The target is a DUF7793 domain-containing protein from Saprospira, or possibly one domain of it. Its site combines helices, strands and loops, and the binder is a nanobody.

Target sequence: MEKQLPWGKMYLQNGVFICDIAKGAHIDVAEMDIWADTAAEFSAGQPFTFVVNLSDMKSVSKEARRLKVYDDERLHIIAGAIQIKSVLSKMLANFFLQMNKIPSPIKIFNEREKALAWLANLEKDYKN

Starting nanobody: EVQLVESGGGLVQAGGSLRLSCVASGITDGLDQVAWYRQPPGNERDWVATIIDDLTDYADSVKGRFTVSRDNAKNTLYLQMNSLEPEDTATYYCWDMFRNIWGQGTLVTVSS

In silico complex, binder last:
């Protein structure tokens, strides 16, 4: 399963829902809604883990930072990883303040392999 | 239970330095995504600095003057503040971003 958009690519890899944000992308509410719709489609109502790679993102709107993902009853998130390449501006830090309302564990990583290992451990613990 | 306790605040003359500490208790897996915020009198909390793994970043107003670091053997986050200005007067808070836990804050007053 794969969906390619001008602002990013979403796909499943070894059961993990991955979103790679395109270089220079600006993320607004519409992009967040498409992410949620796609996550619901690709997970098929099952519990899932995800990666969102923000490494090349340009900006996220003030409105998008008021994420409604935590209110979306279609999504059963086990855990999520946010991948970054370089560090946190005030804008990105404020973005993560909003994400802390998600009841599932969300953690930030600077390497994909570490993120995937952490998610695999959380998925294993969830199933046991 | 996880708790964060800041210390090292106080009164300092402009141009001076302070080192703030944030000690975490009740954790077993380290402080791997943490930040400093500050709240000037009568204002909202504002971001100061973040450290995630080996990456750091700073608000423009403190770049070159403040340095964030941590010692995971001691479960401690530090903020070294140099060349302090009266505008740096605030209560400084540490924040564990992963666990969403804030400390109680430590007051820094910079006199001119």
């Amino acid at each position: 399963m794969e969906k390619q958009l001008p602002w990013g690519k979403m796909y499943l890899q070894n059961g993990v829902f991955i979103c790679d944000i395109a270089k220079g992308a600006h993320i607004d509410v519409a992009e967040m809604d498409i992410w949620a719709d796609t996550a619901a489609e690709f997970s098929a109502g099952q519990p899932f883990t995800f990666v969102v790679n923000l490494s090349d993102m340009k900006s996220v709107s003030k409105e998008a930072r008021r994420l409604k993902v935590y209110d979306d009853e279609r999504l059963h998130i086990i855990a999520g990883a946010i991948q970054i390449k370089s560090v946190l501006s005030k804008m990105l830090a404020n973005f993560f303040l909003q994400m802390n309302k998600i009841p599932s564990p969300i953690k930030i990583f600077n390497e994909r392999e570490k993120a995937l290992a952490w998610l695999a451990n959380l998925e294993k613990d969830y199933k046991n | 239970e996880v708790q964060l306790v800041e210390s090292g605040g106080g009164l300092v003359q402009a141009g001076g330095s302070l080192r703030l500490s944030c000690v975490a208790s009740g954790i077993t897996d380290g402080l791997d995504q943490v930040a400093w915020y500050r709240q000037p009198p009568g204002n909202e909390r504002d971001w100061v600095a973040t450290i995630i793994d080996d990456l750091t970043d700073y608000a423009d107003s403190v770049k070159g003057r403040f340095t964030v670091s941590r010692d995971n053997a001691k479960n401690t986050l530090y903020l070294q503040m140099n060349s302090l200005e009266p505008e740096d007067t605030a209560t400084y808070y540490c924040w564990d971003m992963f666990r969403n836990i804030w400390g109680q804050g430590t007051l820094v007053t910079v006199s001119s």

Every structure and outcome here comes from computational prediction, and no binding was measured. Residues are numbered sequentially along each chain, not by an antibody scheme. All substitutions are in the nanobody, and each mutant is made from and compared with the best so far, called the working design.

## Mutant 1

What is the binding verdict on phenylalanine in place of Asp32 and leucine in place of Phe98?

Unfavorable: weaker binding is predicted. Asp32, in CDR1, forms a salt bridge with target Lys107, while Phe98, in CDR3, rests against target Pro105, Ile106, Lys107 and Trp118. The mutant has no reliable pose, and losing either the charge or the ring at 98 could be responsible.

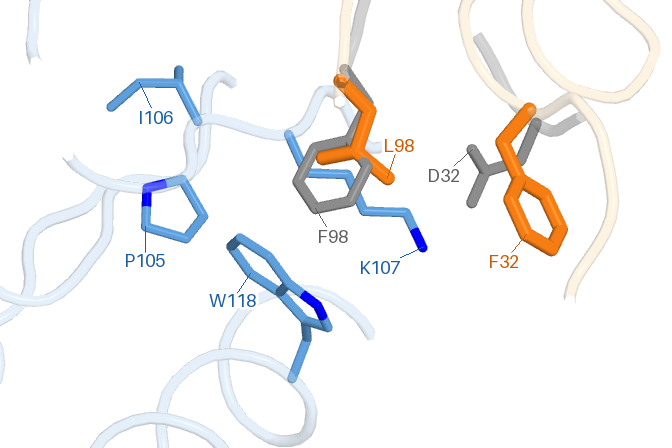
Leucine at 98 and phenylalanine at 32 near target Lys107 and Trp118, with old side chains gray, new ones orange and target residues blue. Dashes in these pictures mark polar contacts in a single prediction; some don't hold up in repeat predictions, and the text doesn't count them.

## Mutant 2

Briefly, what do asparagine in place of Asp57 and histidine in place of Phe98 do to binding?

They are predicted to impair it. Asp57, in CDR2, touches target Val87 and Leu88 and hydrogen-bonds to the latter's backbone. The mutant cannot be placed with confidence, but histidine's smaller, more polar ring may suit the greasy patch around target Trp118 poorly.

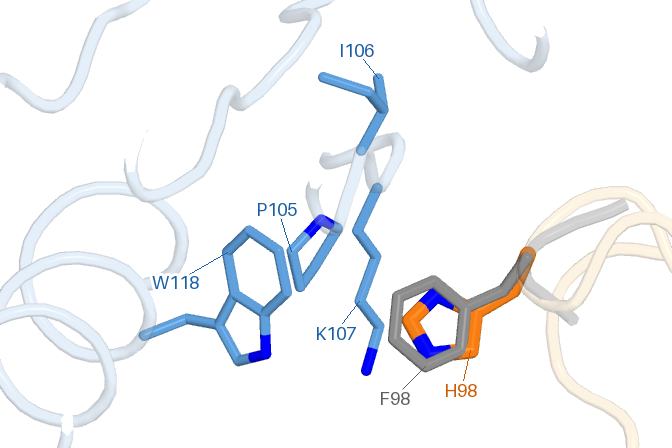
Histidine at 98 with target Pro105, Ile106, Lys107 and Trp118.

## Mutant 3

With glutamate in place of Asp54 and leucine in place of Phe98, does binding go down?

Yes, in the model it does. Asp54, in CDR2, hydrogen-bonds to target Asn110, and a longer acid might overshoot. The pose is uncertain, though two setbacks sharing Leu98 cast suspicion on losing the ring.

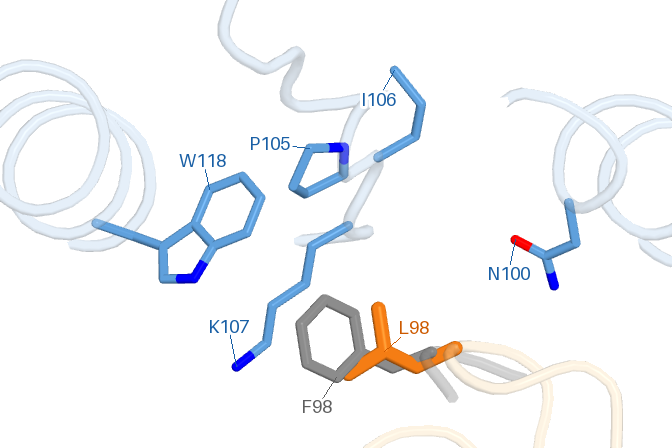
Leucine at 98 with target Asn100, Pro105, Ile106, Lys107 and Trp118.

## Mutant 4

What is the verdict on leucine in place of Gln33 and tyrosine in place of Trp95?

Strongly unfavorable: much weaker binding is expected. Gln33, in CDR1, lies against target Lys107 and Ile108 and hydrogen-bonds to the Ile108 backbone. Trp95, in CDR3, contacts target Leu97. No dependable pose emerges, but leucine's side chain cannot make hydrogen bonds, which may matter beside this strand.

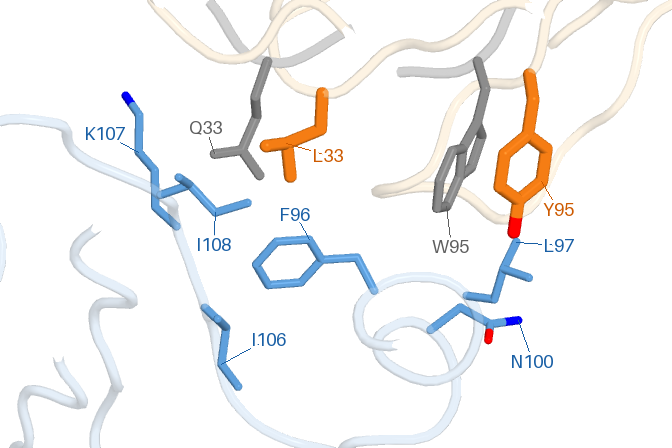
Tyrosine at 95 and leucine at 33 near target Leu97, Lys107 and Ile108.

## Mutant 5

In short, how do proline in place of Thr28 and asparagine in place of Gln33 affect binding?

They improve it, by prediction. The shorter Asn33 gives up target Lys107 but keeps its packing and backbone hydrogen bond with target Ile108. In CDR2, Ile52 gains target Ile84 and Asp53 bonds to the target Asn110 backbone, although framework Asp46 loses its salt bridge to target Lys90.

Neither residue at 28 steadily touches the target. Proline might stiffen CDR1, or the shorter amide might let CDR2 settle closer. Both substitutions enter the working design.

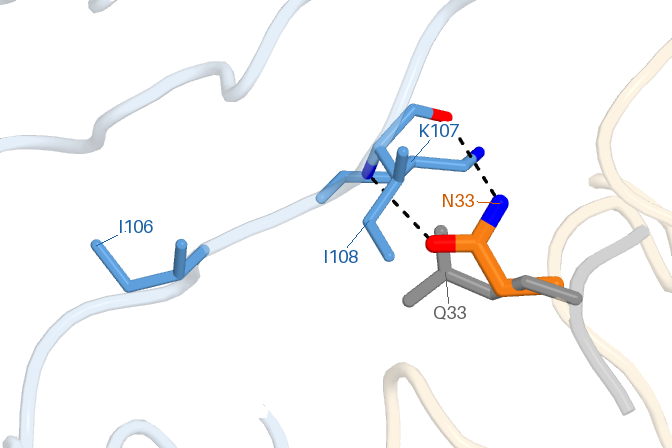
Asparagine at 33 with target Ile106, Lys107 and Ile108.

## Mutant 6

Does binding fall with glutamate in place of Asp32 and phenylalanine in place of Asp53?

Yes, the prediction falls sharply, and the pose is unreliable. Glutamate keeps the charge that pairs with target Lys107 but changes its reach. Phenylalanine has no polar group to take over Asp53's hydrogen bond to target Asn110. Either could be costly.

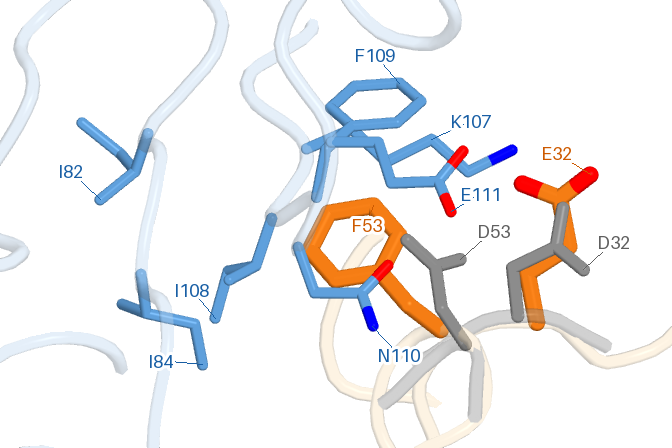
Phenylalanine at 53 and glutamate at 32, laid onto the earlier pose, near target Lys107, Phe109 and Asn110.

## Mutant 7

What is the verdict on proline in place of Asp53 and isoleucine in place of Phe98?

Unfavorable: modelled binding weakens. The pose shifts, with Pro53 meeting target Phe109 instead of Asn110. Ile98 touches target Ile106 and Ile108 but misses Pro105, Lys107 and Trp118. The nanobody also loses the Leu55 contact with target Ile84 and the Trp95 contact with target Leu97, and new CDR2 contacts apparently do not compensate.

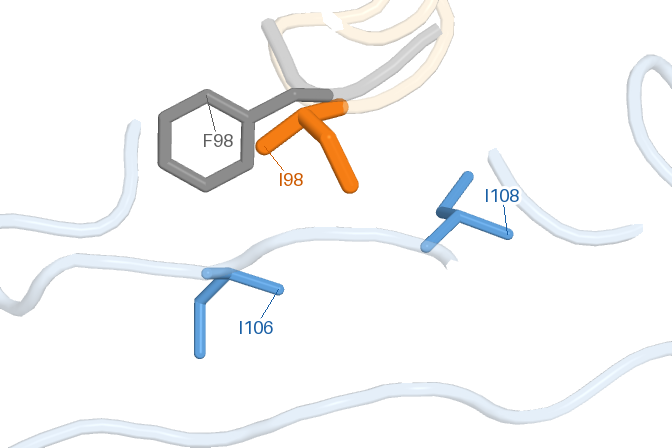
Isoleucine at 98 with target Ile106 and Ile108, the old binder laid onto the new pose.

## Mutant 8

Briefly, what do glutamine in place of Asn33 and serine in place of Leu55 do to binding?

They are predicted to impair it severely, leaving no trustworthy pose. Leu55, in CDR2, spans target Ile84, Ser86 and Asn110, a surface serine is probably too small to cover. Since the starting design docks with Gln33, serine is the likelier culprit.

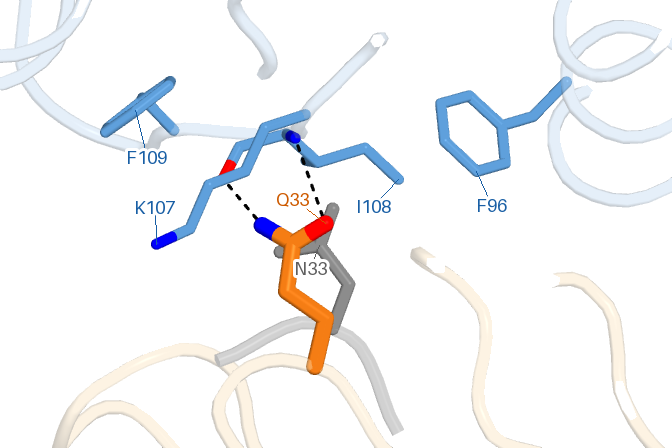
Glutamine at 33 with target Phe96, Lys107, Ile108 and Phe109.

## Mutant 9

With glutamate in place of both Leu55 and Asp57, does binding go down?

Yes, computed binding drops steeply. Glu55 hydrogen-bonds to target Asn110 but abandons Ile84 and Ser86, while Glu57 keeps the existing contact with target Val87. Asp46 regains its salt bridge, yet this seems poor payment for trading hydrophobic packing for another charge in an acidic loop.

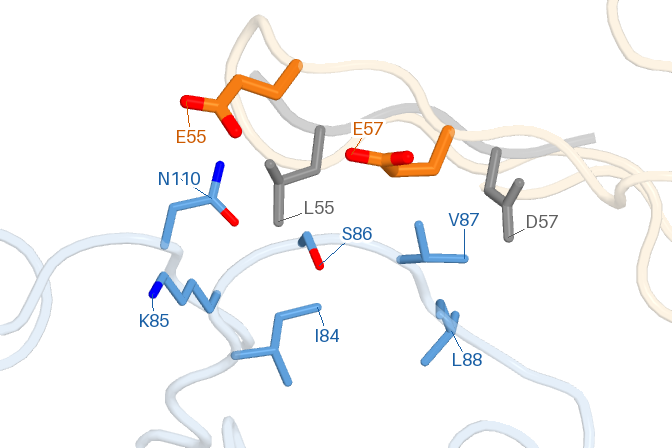
Glutamates at 55 and 57 near target Ile84, Ser86, Val87 and Asn110.

## Mutant 10

What is the verdict on alanine in place of Asp57 and tyrosine in place of Phe98?

Favorable: stronger binding is predicted. Tyr98 keeps all of phenylalanine's partners, target Pro105, Ile106, Lys107 and Trp118. Ala57 contacts target Leu88 instead of Val87, and Asp46 again pairs with target Lys90. Removing a charge beside this hydrophobic loop while keeping the ring at 98 may explain the gain. Both substitutions carry forward.

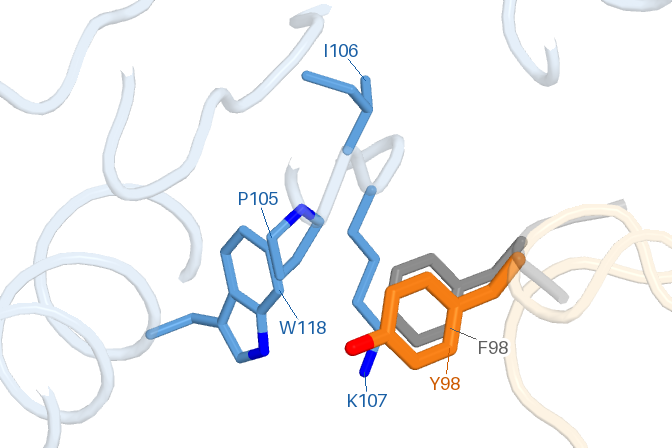
Tyrosine at 98 with target Pro105, Ile106, Lys107 and Trp118.

## Mutant 11

In short, how do histidine in place of Asn33 and alanine in place of Ile52 affect binding?

They greatly impair it in the model. His33 keeps the backbone bond to target Ile108 and adds contact with target Lys107. Ile52 reaches target Ile84, Ile108 and Phe109, but alanine reaches only Ile108, so lost hydrophobic bulk is the more apparent cause.

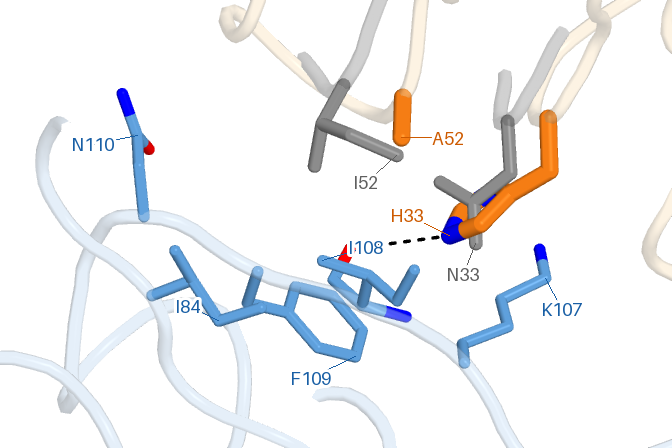
Alanine at 52 and histidine at 33 near target Ile84, Lys107, Ile108 and Phe109.

## Mutant 12

Does binding fall with methionine in place of Asp53 and isoleucine in place of Tyr98?

Yes, it is expected to fall a long way. In the working design, Asp53 touches target Asn110 and forms a salt bridge with target Lys114, though it sits near the like-charged target Glu111. Met53 trades these for target Phe109. Ile98 retains only target Lys107, again suggesting that a branched chain cannot replace the ring.

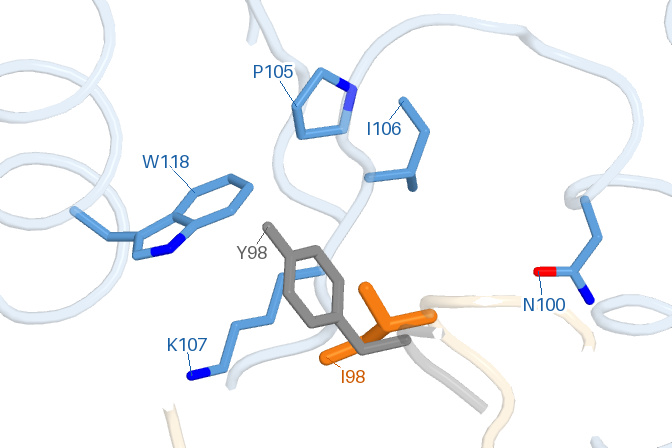
Isoleucine at 98 with target Asn100, Pro105, Ile106, Lys107 and Trp118.

## Mutant 13

What is the verdict on leucine in place of Ala57 and methionine in place of Tyr98?

Unfavorable: weaker binding is computed. Leu57 adds target Val87 to the Leu88 contact, but Met98 holds only target Lys107, releasing Pro105, Ile106 and Trp118. The loss of broad, flat packing probably outweighs the addition.

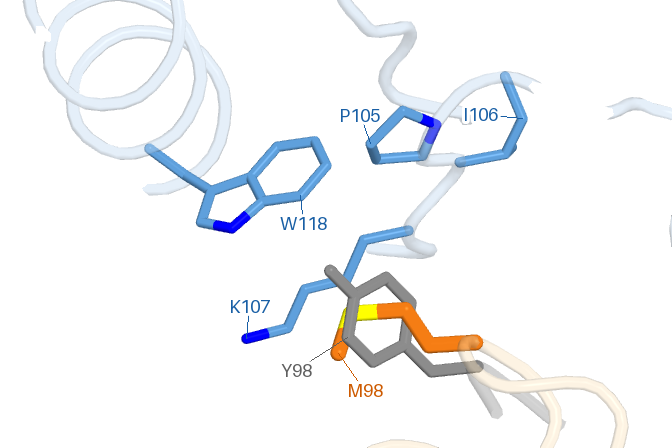
Methionine at 98 with target Pro105, Ile106, Lys107 and Trp118.

## Mutant 14

Briefly, what does tyrosine in place of both Asp53 and Trp95 do to binding?

It improves predicted binding. Tyr53 gives up the salt bridge to target Lys114 but lies against target Phe109 and Asn110, and it removes a negative charge near target Glu111. Tyr95 keeps target Leu97 and adds a hydrogen bond to target Asn100, while Leu55 gains target Lys85.

Either tyrosine may help, and both join the working design. Tyr95 also appears in mutant 4, which points to Leu33 as the likelier problem there.

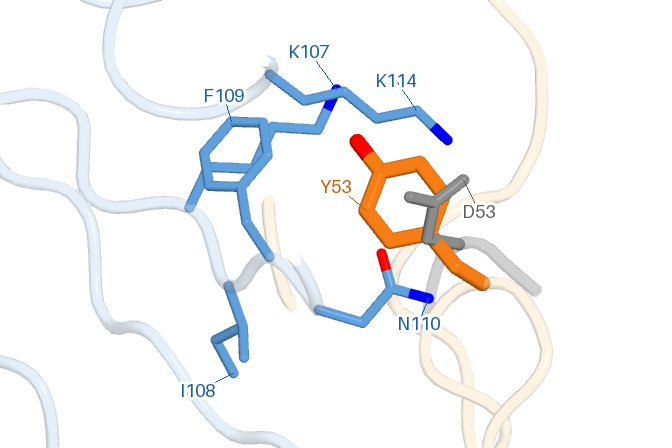
Tyrosine at 53 with target Lys107, Ile108, Phe109, Asn110 and Lys114.

## Mutant 15

With valine in place of Tyr53 and tyrosine in place of Leu55, does binding go down?

Yes, markedly, according to the model. Val53 loses target Phe109 and only grazes target Ile108, Asn110 and Lys114. Tyr55 leaves target Lys85 and Asn110 but hydrogen-bonds to the backbone of target Ser86, Val87 and Leu88. Those bonds apparently cannot offset the packing lost around target Asn110.

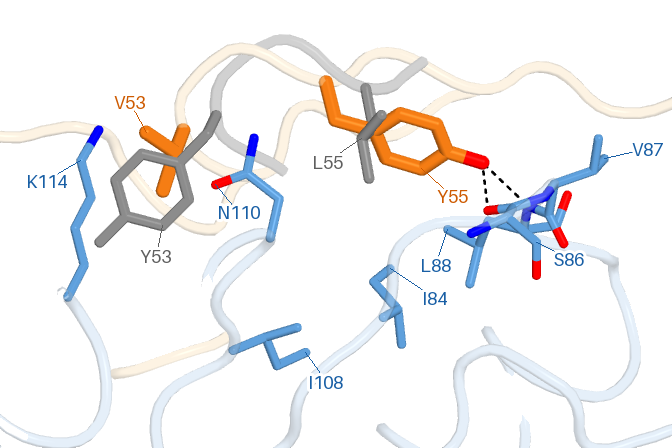
Tyrosine at 55 and valine at 53 near target Ser86, Val87, Leu88 and Asn110.

## Mutant 16

What is the verdict on valine in place of Thr50 and glutamine in place of Tyr98?

Strongly unfavorable: predicted binding is much weaker. The nanobody shifts, taking position 50, in CDR2, from target Leu88 to Leu97. Gln98 leaves target Ile106, Lys107 and Trp118 for a hydrogen bond to the target Ile102 backbone. Asp32 and Asn33 lose their hold on the strand too, suggesting that the ring helps anchor the whole pose.

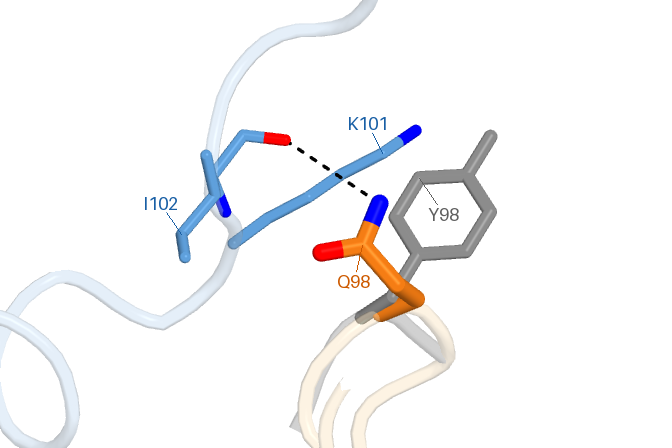
Glutamine at 98 with target Lys101 and Ile102, the old binder laid onto the new pose.

## Mutant 17

In short, how do glutamine in place of Asp32 and phenylalanine in place of Tyr53 affect binding?

They are expected to impair it heavily, and no confident placement is found. Neutral glutamine cannot form the salt bridge to target Lys107. Phenylalanine keeps a ring for target Phe109 but lacks the hydroxyl. Lost charge is a plausible cause, although Phe53 also features in mutant 6.

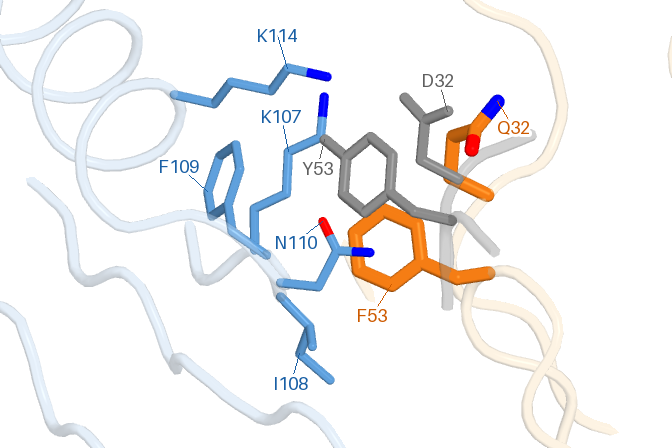
Phenylalanine at 53 and glutamine at 32 near target Lys107, Phe109 and Asn110.

## Mutant 18

Does binding fall with phenylalanine in place of Leu55 and serine in place of Tyr98?

Yes, the prediction drops sharply, with the pose unresolved. Serine is probably too small to span target Ile106, Lys107 and Trp118. Phenylalanine may also fit leucine's spot beside target Ile84 and Asn110 poorly.

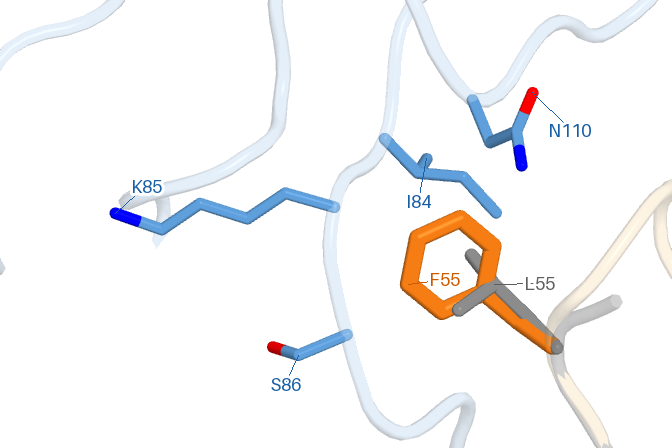
Phenylalanine at 55, laid onto the earlier pose, with target Ile84, Lys85, Ser86 and Asn110.

## What the target wants

The best design is mutant 14, carrying Pro28, Asn33, Tyr53, Ala57, Tyr95 and Tyr98. Its interface is confidently modelled, and its predicted binding is far stronger than the starting nanobody's.

Final sequence: EVQLVESGGGLVQAGGSLRLSCVASGIPDGLDNVAWYRQPPGNERDWVATIIYDLTAYADSVKGRFTVSRDNAKNTLYLQMNSLEPEDTATYYCYDMYRNIWGQGTLVTVSS

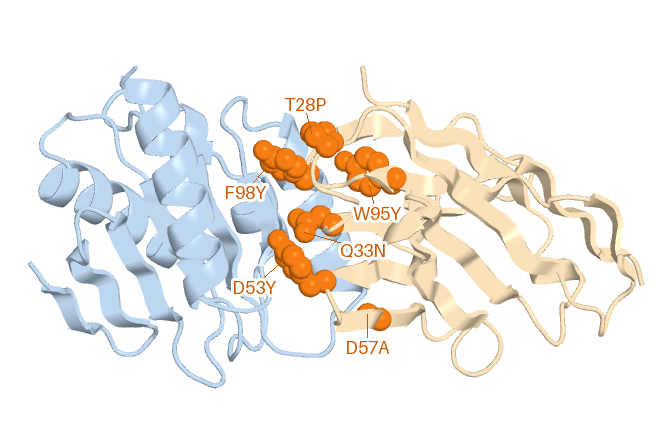
The final complex, with the target pale blue, the binder pale orange and side chains that differ from the start as orange spheres.

Because substitutions come in pairs, single-position preferences are inferences. Along the target strand from Ile106 to Phe109, the predictions favor tyrosine or phenylalanine at nanobody position 98, reaching target Trp118. They also favor aspartate at 32 for target Lys107 and a short amide at 33 for the target Ile108 backbone.

In CDR2, they favor Ile52 and Leu55 against target Ile84, Tyr53 beside target Phe109, Asp54 bonding to target Asn110, and Thr50 and a small, neutral Ala57 against target Leu88. On the helical side, Tyr95 meets target Leu97 and Asn100. The unchanged Asp46, Trp47 and Met97 engage target Lys90, Ala93 and Phe96, respectively.

The predictions argue against nonaromatic residues or histidine at 98, replacing Asp32 or Leu55, shrinking Ile52, and losing hydrogen bonding at 33. New hydrogen bonds that come at the expense of established packing also fare poorly.